Student: The surface this nanobody covers is a greasy patch where a strand of the target runs beside several helices, with a few charged residues at one edge. The target is a bifunctional nuclease family protein from an Elusimicrobiota bacterium, and the sequence may be only one domain of it.
Target sequence: MAVETRIYSLANVGGQAVLVLEEVNGPRLLPVWIGLYEGGSIGMALAGQKFPRPLTHDLLLDALEKLGATLDKVVITELKDSTFFAEVHLARPVGPLVLDARPSDSIALAVRRNRPIFVAEAVFEACPPLLKPISDEEVEDFKKKLDTMTPEDFFRDLKKKGDAPGDSGSDAP
Starting nanobody: QVQLQESGGGLVQPGGSLRLSCAASGTYLGIVDAGWYRQAPGKERELVASIDGLGGKKYAESVEGRFTISRDNVKNTLYLQMNSLKPEDTAMYYCRDEFTGSWGQGTQVTVSS

Structure prediction before any mutation:
Amino acid sequence: MAVETRIYSLANVGGQAVLVLEEVNGPRLLPVWIGLYEGGSIGMALAGQKFPRPLTHDLLLDALEKLGATLDKVVITELKDSTFFAEVHLARPVGPLVLDARPSDSIALAVRRNRPIFVAEAVFEACPPLLKPISDEEVEDFKKKLDTMTPEDFFRDLKKKGDAPGDSGSDAP
Amino acid sequence: QVQLQESGGGLVQPGGSLRLSCAASGTYLGIVDAGWYRQAPGKERELVASIDGLGGKKYAESVEGRFTISRDNVKNTLYLQMNSLKPEDTAMYYCRDEFTGSWGQGTQVTVSS
């Protein structure tokens, strides 16, 4: 089961981009550490910025469309060894096709075509809980957490629960 | 290719008001941290006001209560409303997209009796 999300915020923390997704119909947040370039690509797409030459994400969509595939949705499917995995779901007349992708690239594509971004329930369940702030106090606490949040700190409790030793899967650059 | 274009500076008497604007392209100010900085001649550039992706605002002590940062996500524009201006506020004012670290070209504010 997967839930629909949208982009909540994008921050540069210590030279690393943190993209925060929010549930469309729920209180949960998911922080995803991505590369600064991919974060910039997402920001440009949200701004509706058009350029004389296609950027890589634009070129990829153009290529897929010229080959008869259209973007249906993207799904963050799994958190494994501190690495998020995503899928790009494509519709074709001959049947659907699914591509493996980094969350950053999948989201950059989804934004460009106004397609939904899903997060599998298992991904939320594998993460420490992070909820949308409602009160002024909660907003302040969330801002402090976000400003100091690192992948290592966020996933620390998973390692303490007897999971395999933390071989780092780099989630970002 | 982030572009930030400041406007709204000028010459004003003490106690007056100005509204600075920063129009953005190549970045979406609605979800990123952004800020206004100023630099007086012979001084280092300093943060004046910031707004984060959640809408939280911070101000330098010297301007708190007199300046207001805001943004219009439809126009992708950051604003700084400056009231009760003092000669000490004289500086070049810069807009910054904190996600990319990009700066605008600046707009001059001069407060002179």

Tutor: Number both chains straight through from the first residue shown, not by an antibody scheme. And keep in mind that every structure and every verdict here comes from a model's prediction; nothing has been measured. In the starting model, three stretches of the binder do the work. CDR1 lies along the target's S9, L10, L46 and A47, CDR2 reaches Y8, F142 and K143, and CDR3 places F99 among L10, A11, N12, A17, L36 and G39. The starting design is our first parent sequence.

Student: Trial 1 pairs L54->F in CDR2 with F99->V in CDR3. What is your verdict: a help, a hindrance, or neither for binding?

Tutor: A hindrance, by prediction: it ranks worse, so the parent sequence stays. L54 rests on the target's Y8 and F142, and F99 fills the pocket from L10 to G39. The model can't place the variant reliably, so its new contacts are unknown. V99 is much smaller than F99, which may leave that pocket underfilled, but F54 changes too and the blame can't be divided.

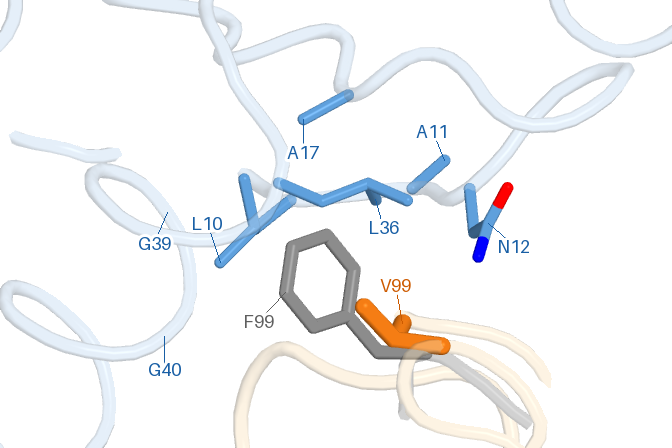
F99->V laid onto the earlier design's pose, with the old side chain gray, the new one orange and target residues such as L10, N12, A17 and L36 blue. Each close-up shows one of several predicted models, with close polar atoms joined by dashes; the discussion ignores those that don't recur across predictions.

Student: Trial 2 is a single mutation in CDR1, D33->N. Is it likely to make the binder stickier?

Tutor: No, it is predicted to be less sticky, and the parent sequence is kept. D33 only grazes the target's L10, and N33 comes without a dependable pose. The mutation removes a negative charge at nearly constant size, so charge may matter here, though the contacts don't show how.

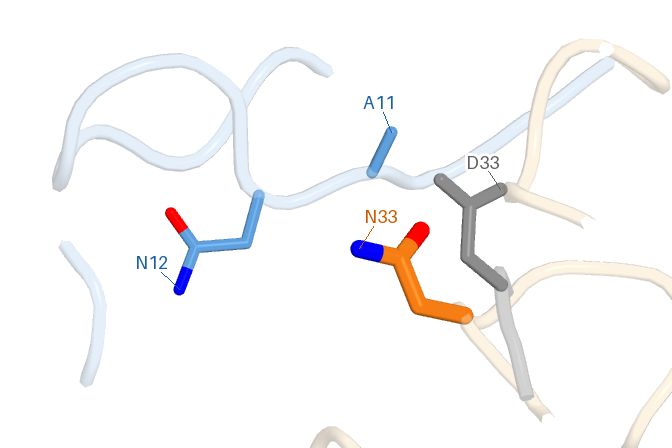
D33->N, drawn with target residues A11 and N12.

Student: Trial 3 combines I31->L in CDR1 with D52->S in CDR2. Does this variant outperform the parent sequence?

Tutor: No, it is expected to underperform, so it is dropped. I31 sits against S9, L10 and L46 and shares a backbone-to-backbone hydrogen bond with L10. D52 forms a salt bridge with the target's K143. L31 is still greasy but shaped differently, while S52 is small and uncharged. No trustworthy pose emerges, and the pair can't tell us which change hurts.

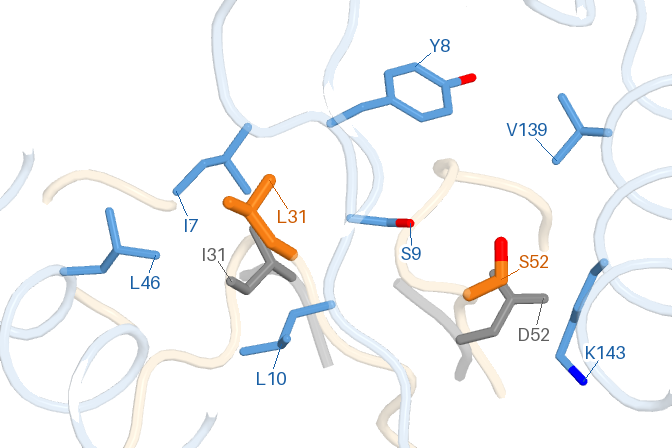
I31->L and D52->S, drawn with target residues including S9, L10, L46 and K143.

Student: Trial 4 changes I31->V and L54->I. Is binding better afterwards, or not?

Tutor: Better, yes, and by a large margin in the predictions. This variant becomes the parent sequence. V31 keeps the backbone bond to L10 and the contact with S9, trading L46 for I7. I54 still covers Y8 and F142 and adds V139. Both new side chains branch close to the backbone, which may suit this greasy strand and helix surface, but the two share the credit.

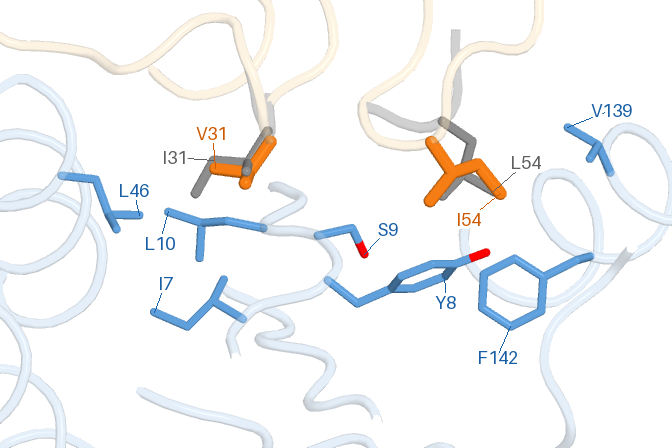
I31->V and L54->I, drawn with target residues including I7, L10, V139 and F142.

Student: Trial 5 takes V31->T along with G56->N in CDR2. Would it bind less well than the parent sequence?

Tutor: Yes, far less well, by prediction, and the parent sequence stands. V31 lies against I7, S9 and L10, whereas G56 only brushes V139. T31 is close to valine in size but brings a polar hydroxyl to a greasy spot, a plausible cost. N56 may contribute as well, and the model finds no pose it can trust.

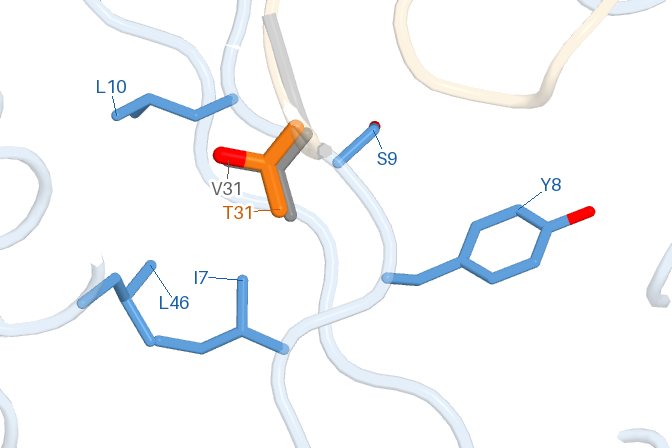
V31->T laid onto the earlier design's pose, with target residues I7, Y8, S9, L10 and L46.

Student: Trial 6 is G26->S, at the start of CDR1. A help, a hindrance, or neither?

Tutor: A serious hindrance: the computed ranking is far worse, and the mutation is not kept. G26 uses its backbone to hydrogen-bond the target's Q49. Any residue has a backbone, so the bond isn't ruled out in principle, but the added side chain may crowd the spot. The variant's placement is too uncertain to confirm that.

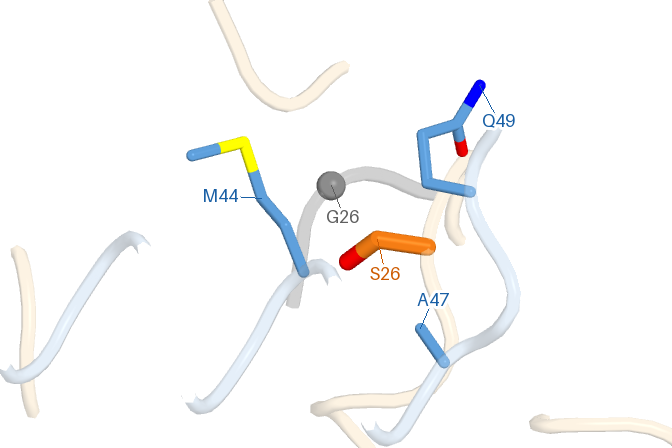
G26->S laid onto the earlier design's pose, with target residues M44, A47 and Q49.

Student: Trial 7 puts a big ring in CDR2 with G56->F. Is that likely to make the binder stickier?

Tutor: No, likely less sticky in the model's view, so the parent sequence remains. G56 has only a slight contact with V139, while F56 lies firmly against V139 and E140. The contact grows and the ranking still falls. Perhaps the loop tolerates bulk poorly here, but the contacts alone don't explain it.

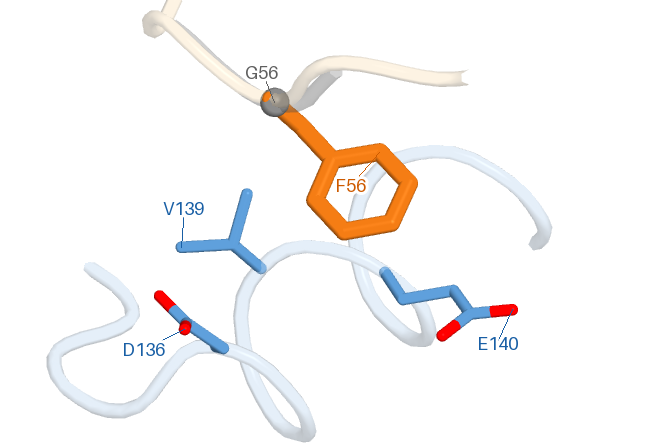
G56->F, drawn with target residues D136, V139 and E140.

Student: Trial 8 makes two CDR1 mutations, Y28->F and V31->I. Does the variant outperform the parent sequence?

Tutor: No, it is predicted to underperform badly, and it goes no further. F28 keeps the tyrosine's contacts with L46 and A47. I31 keeps everything V31 had and regains L46. On paper nothing is lost, so the listed contacts don't account for the drop. F28 does lack tyrosine's hydroxyl, but the pairing hides which mutation matters.

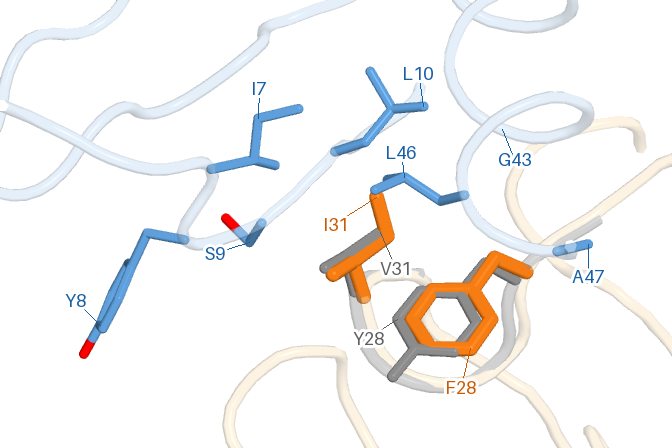
Y28->F and V31->I, drawn with target residues including I7, L10, L46 and A47.

Student: Trial 9 has V31->I again, now with G53->A in CDR2. Is binding better, or not?

Tutor: Not better; it's worse, as predicted, and the parent sequence is unchanged. I31 again adds L46, and A53 gains S9 where G53 only skims Y8. Meanwhile K143's salt bridge passes from D33 to D52, and D33 is no longer close to the like-charged D147. That reshuffling gives no clear reason for the loss, and neither mutation is isolated.

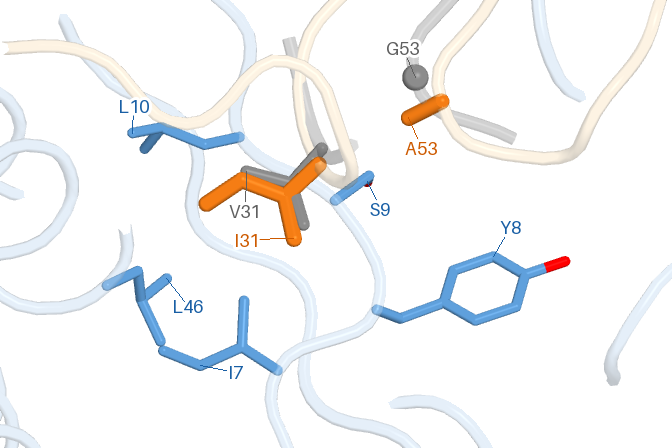
V31->I and G53->A, drawn with target residues I7, Y8, S9, L10 and L46.

Student: Trial 10 combines D52->Q in CDR2 with G101->E in CDR3. Would it bind less well than the parent sequence?

Tutor: No, it is predicted to bind better, and it becomes the new parent sequence. Q52 still lies against K143, as D52 does, but without a charge. E101 gains only a faint touch on N12, where G101 has no steady contact. A negative charge at 52 may be dispensable while D33 is there to pair with K143. The share owed to E101 stays open.

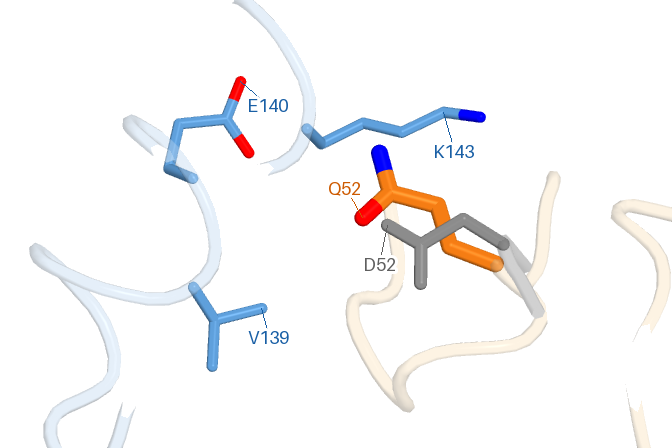
D52->Q, drawn with target residues V139, E140 and K143.

Student: Trial 11 is I54->L plus F99->L. What is your verdict?

Tutor: A hindrance, and a large one by prediction; the parent sequence holds. L54 swaps V139 for S9 while keeping Y8, F142 and K143. L99 keeps its backbone bond to N12 but loses A17, L36 and G39. A smaller, non-aromatic side chain probably fills that pocket less well, though L54 may share the blame.

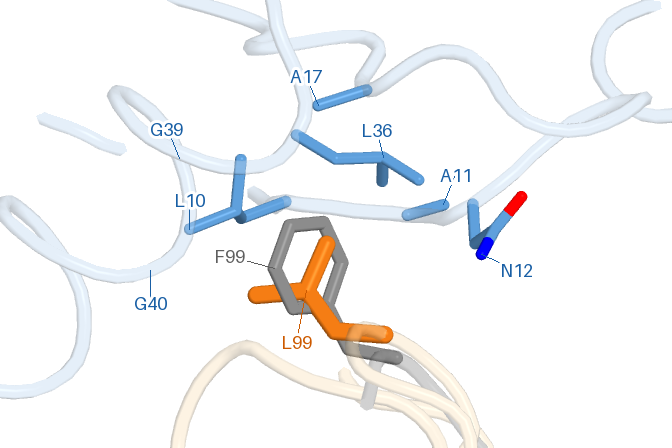
F99->L, drawn with target residues including L10, N12, A17, L36 and G39.

Student: Trial 12 tests F99->M alone. Is it likely to be stickier?

Tutor: No, it is modelled as far less sticky, and it is rejected. M99 retains L10, A11, N12, A17, G39 and the backbone bond to N12, losing only L36. With no other mutation present, this result belongs to position 99. The likely reading is that a flexible chain is a poor substitute for a rigid aromatic ring.

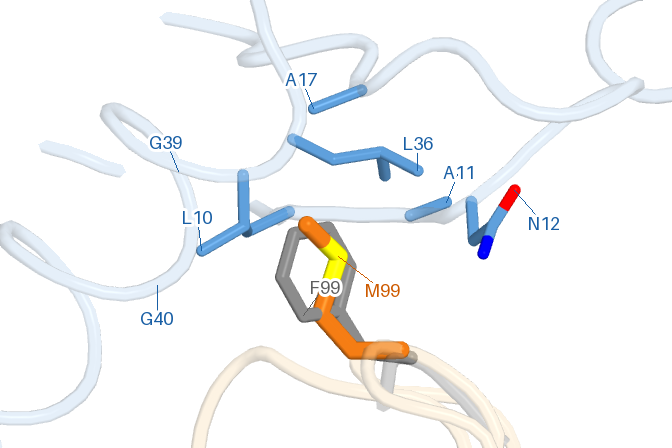
F99->M, drawn with target residues including L10, A17, L36 and G39.

Student: Trial 13 sets K58->P in CDR2 beside F99->L. Does it outperform the parent sequence?

Tutor: No, it is expected to do worse, so nothing carries over. K58's light contact with E140 disappears with P58. L99 now rests on L10 alone, though its backbone bond to N12 survives. The shrunken CDR3 contact is the likelier problem, but the proline can't be cleared.

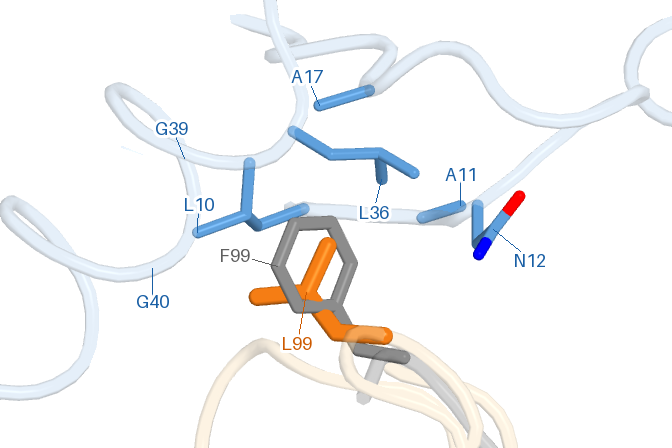
F99->L, drawn with target residues including L10, A11, N12, A17 and L36.

Student: Trial 14 joins G26->L and F99->V. Is binding better, or not?

Tutor: Not better; it's far worse in the predictions, and the parent sequence survives. G26 offers its backbone to Q49, and F99 fills the pocket. The variant can't be placed with any confidence. L26 adds bulk and V99 removes it, either of which could hurt.

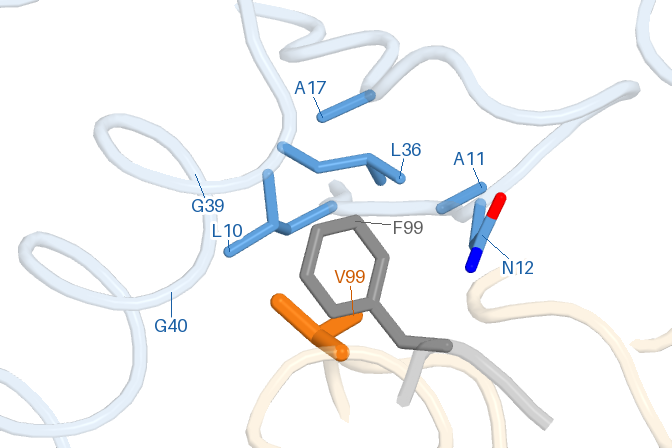
F99->V, drawn with target residues including L10, N12, A17, L36 and G40.

Student: Trial 15 changes one residue, Q52->F. Would it bind less well than the parent sequence?

Tutor: No, it is predicted to bind better, and it takes over as the parent sequence. F52 covers K143 just as Q52 does, and the backbone of neighboring I54 gains a hydrogen bond to Y8. A broad ring probably suits the long carbon chain of the target's lysine. Since this mutation stands alone, the gain is its own.

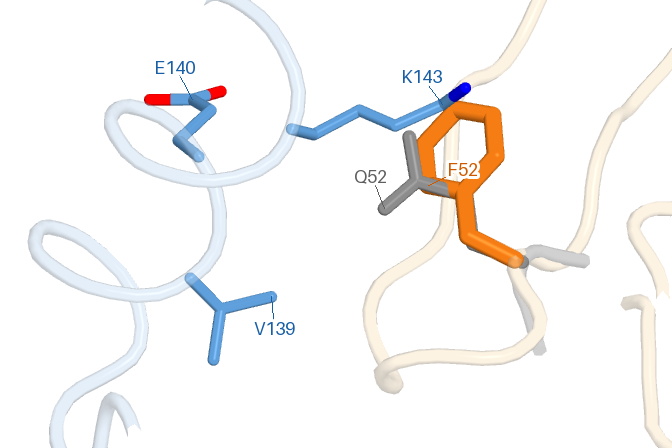
Q52->F, drawn with target residues V139, E140 and K143.

Student: Trial 16 offers F52->Y with F99->I. A help, a hindrance, or neither?

Tutor: A hindrance, far worse by prediction, so it is set aside. Y52 keeps its place on K143. I99 keeps L10, A11, N12 and the backbone bond, but loses A17, L36 and G39. The smaller side chain at 99 is the likelier culprit, with Y52 untested by itself.

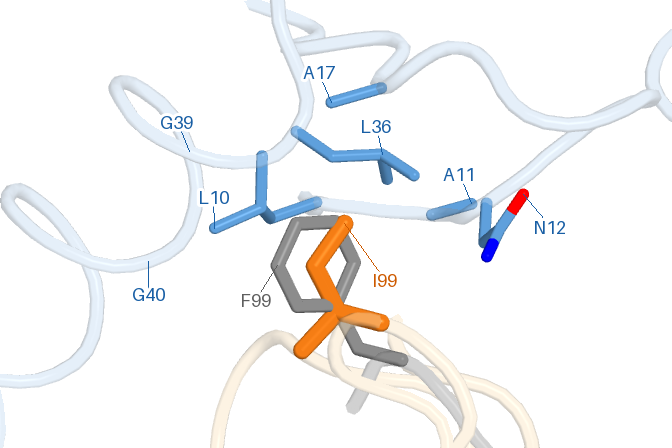
F99->I, drawn with target residues including L10, N12, A17, L36 and G39.

Student: Trial 17 is G55->L, in the CDR2 loop. Is it likely to make the binder stickier?

Tutor: No, the model makes it far less sticky, and the parent sequence stays put. L55 merely skims I134 and V139, while I54 next door loses its backbone bond to Y8 and its contacts with V139 and F142. The added bulk probably disturbs the loop that positions I54.

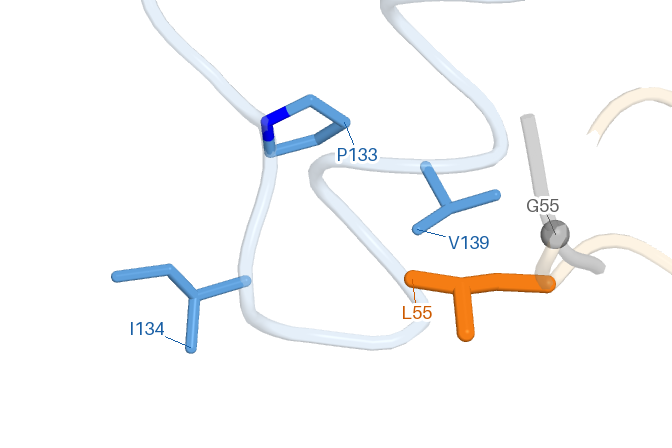
G55->L, drawn with target residues P133, I134 and V139.

Student: Trial 18 fills two CDR2 glycines, G53->L and G56->L. Does the variant outperform the parent sequence?

Tutor: No, it is predicted to underperform by a wide margin, and it is not adopted. L53 gains Y8, V139, F142 and K143; L56 gains D136, V139 and E140; K58 even forms a salt bridge with E140. But I54 loses its backbone bond to Y8 and its hold on F142 and K143. The new contacts may come at the expense of I54's fit.

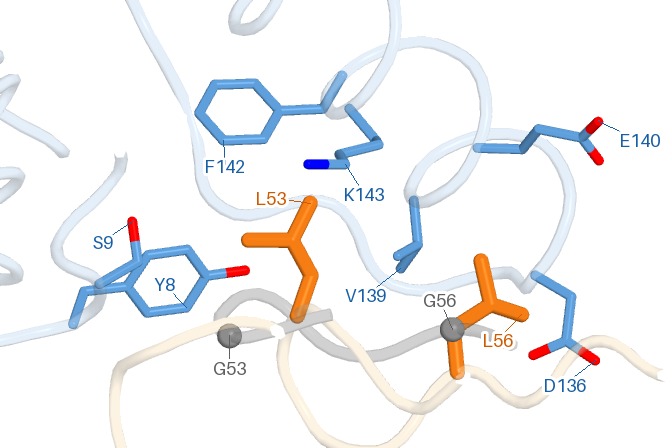
G53->L and G56->L, drawn with target residues including Y8, V139, E140, F142 and K143.

Student: So which design finishes on top?

Tutor: The variant from trial 15, which carries I31->V, D52->F, L54->I and G101->E relative to the start. It is predicted to rank far better than the starting design, with a confidently modelled interface.
Final nanobody: QVQLQESGGGLVQPGGSLRLSCAASGTYLGVVDAGWYRQAPGKERELVASIFGIGGKKYAESVEGRFTISRDNVKNTLYLQMNSLKPEDTAMYYCRDEFTESWGQGTQVTVSS

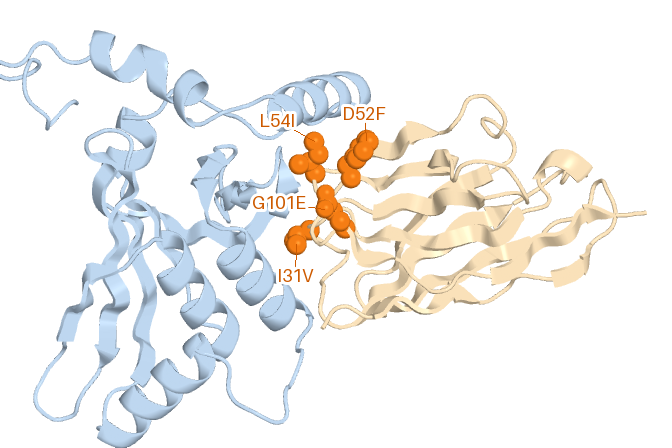
The whole final complex, target pale blue and binder pale orange, with the side chains that differ from the start as orange spheres.

Student: What does this target want from a binder, then?

Tutor: Above all, the predictions favor a large aromatic at 99, where F99 fills the pocket lined by L10, A17, L36 and G39. M fails there alone, and V, L and I fail in company. Next, they favor compact, branched, greasy side chains at 31 and 54: V31 against I7, S9 and L46, and I54 against Y8, V139 and F142. Those two arrive together, and later swaps there are also paired, so their separate worth is uncertain.

At 52, a flat ring over K143 is favored, and a negative charge isn't required. D33 is best left alone: N33 ranks worse in the starting design, and in the final model D33 forms a salt bridge with K143 despite sitting near D147. G26 should stay glycine beside Q49. So should G55 and G56, since bulk there is predicted to hurt; G53 looks similar, but is only tested in pairs. The value of E101 is unresolved, as is the cost of changing Y28 or K58.

The broader caution is that extra contacts don't guarantee a better predicted binder. Favor side chains that fill the greasy pockets, and avoid crowding the glycine-rich loop that holds I54 in place.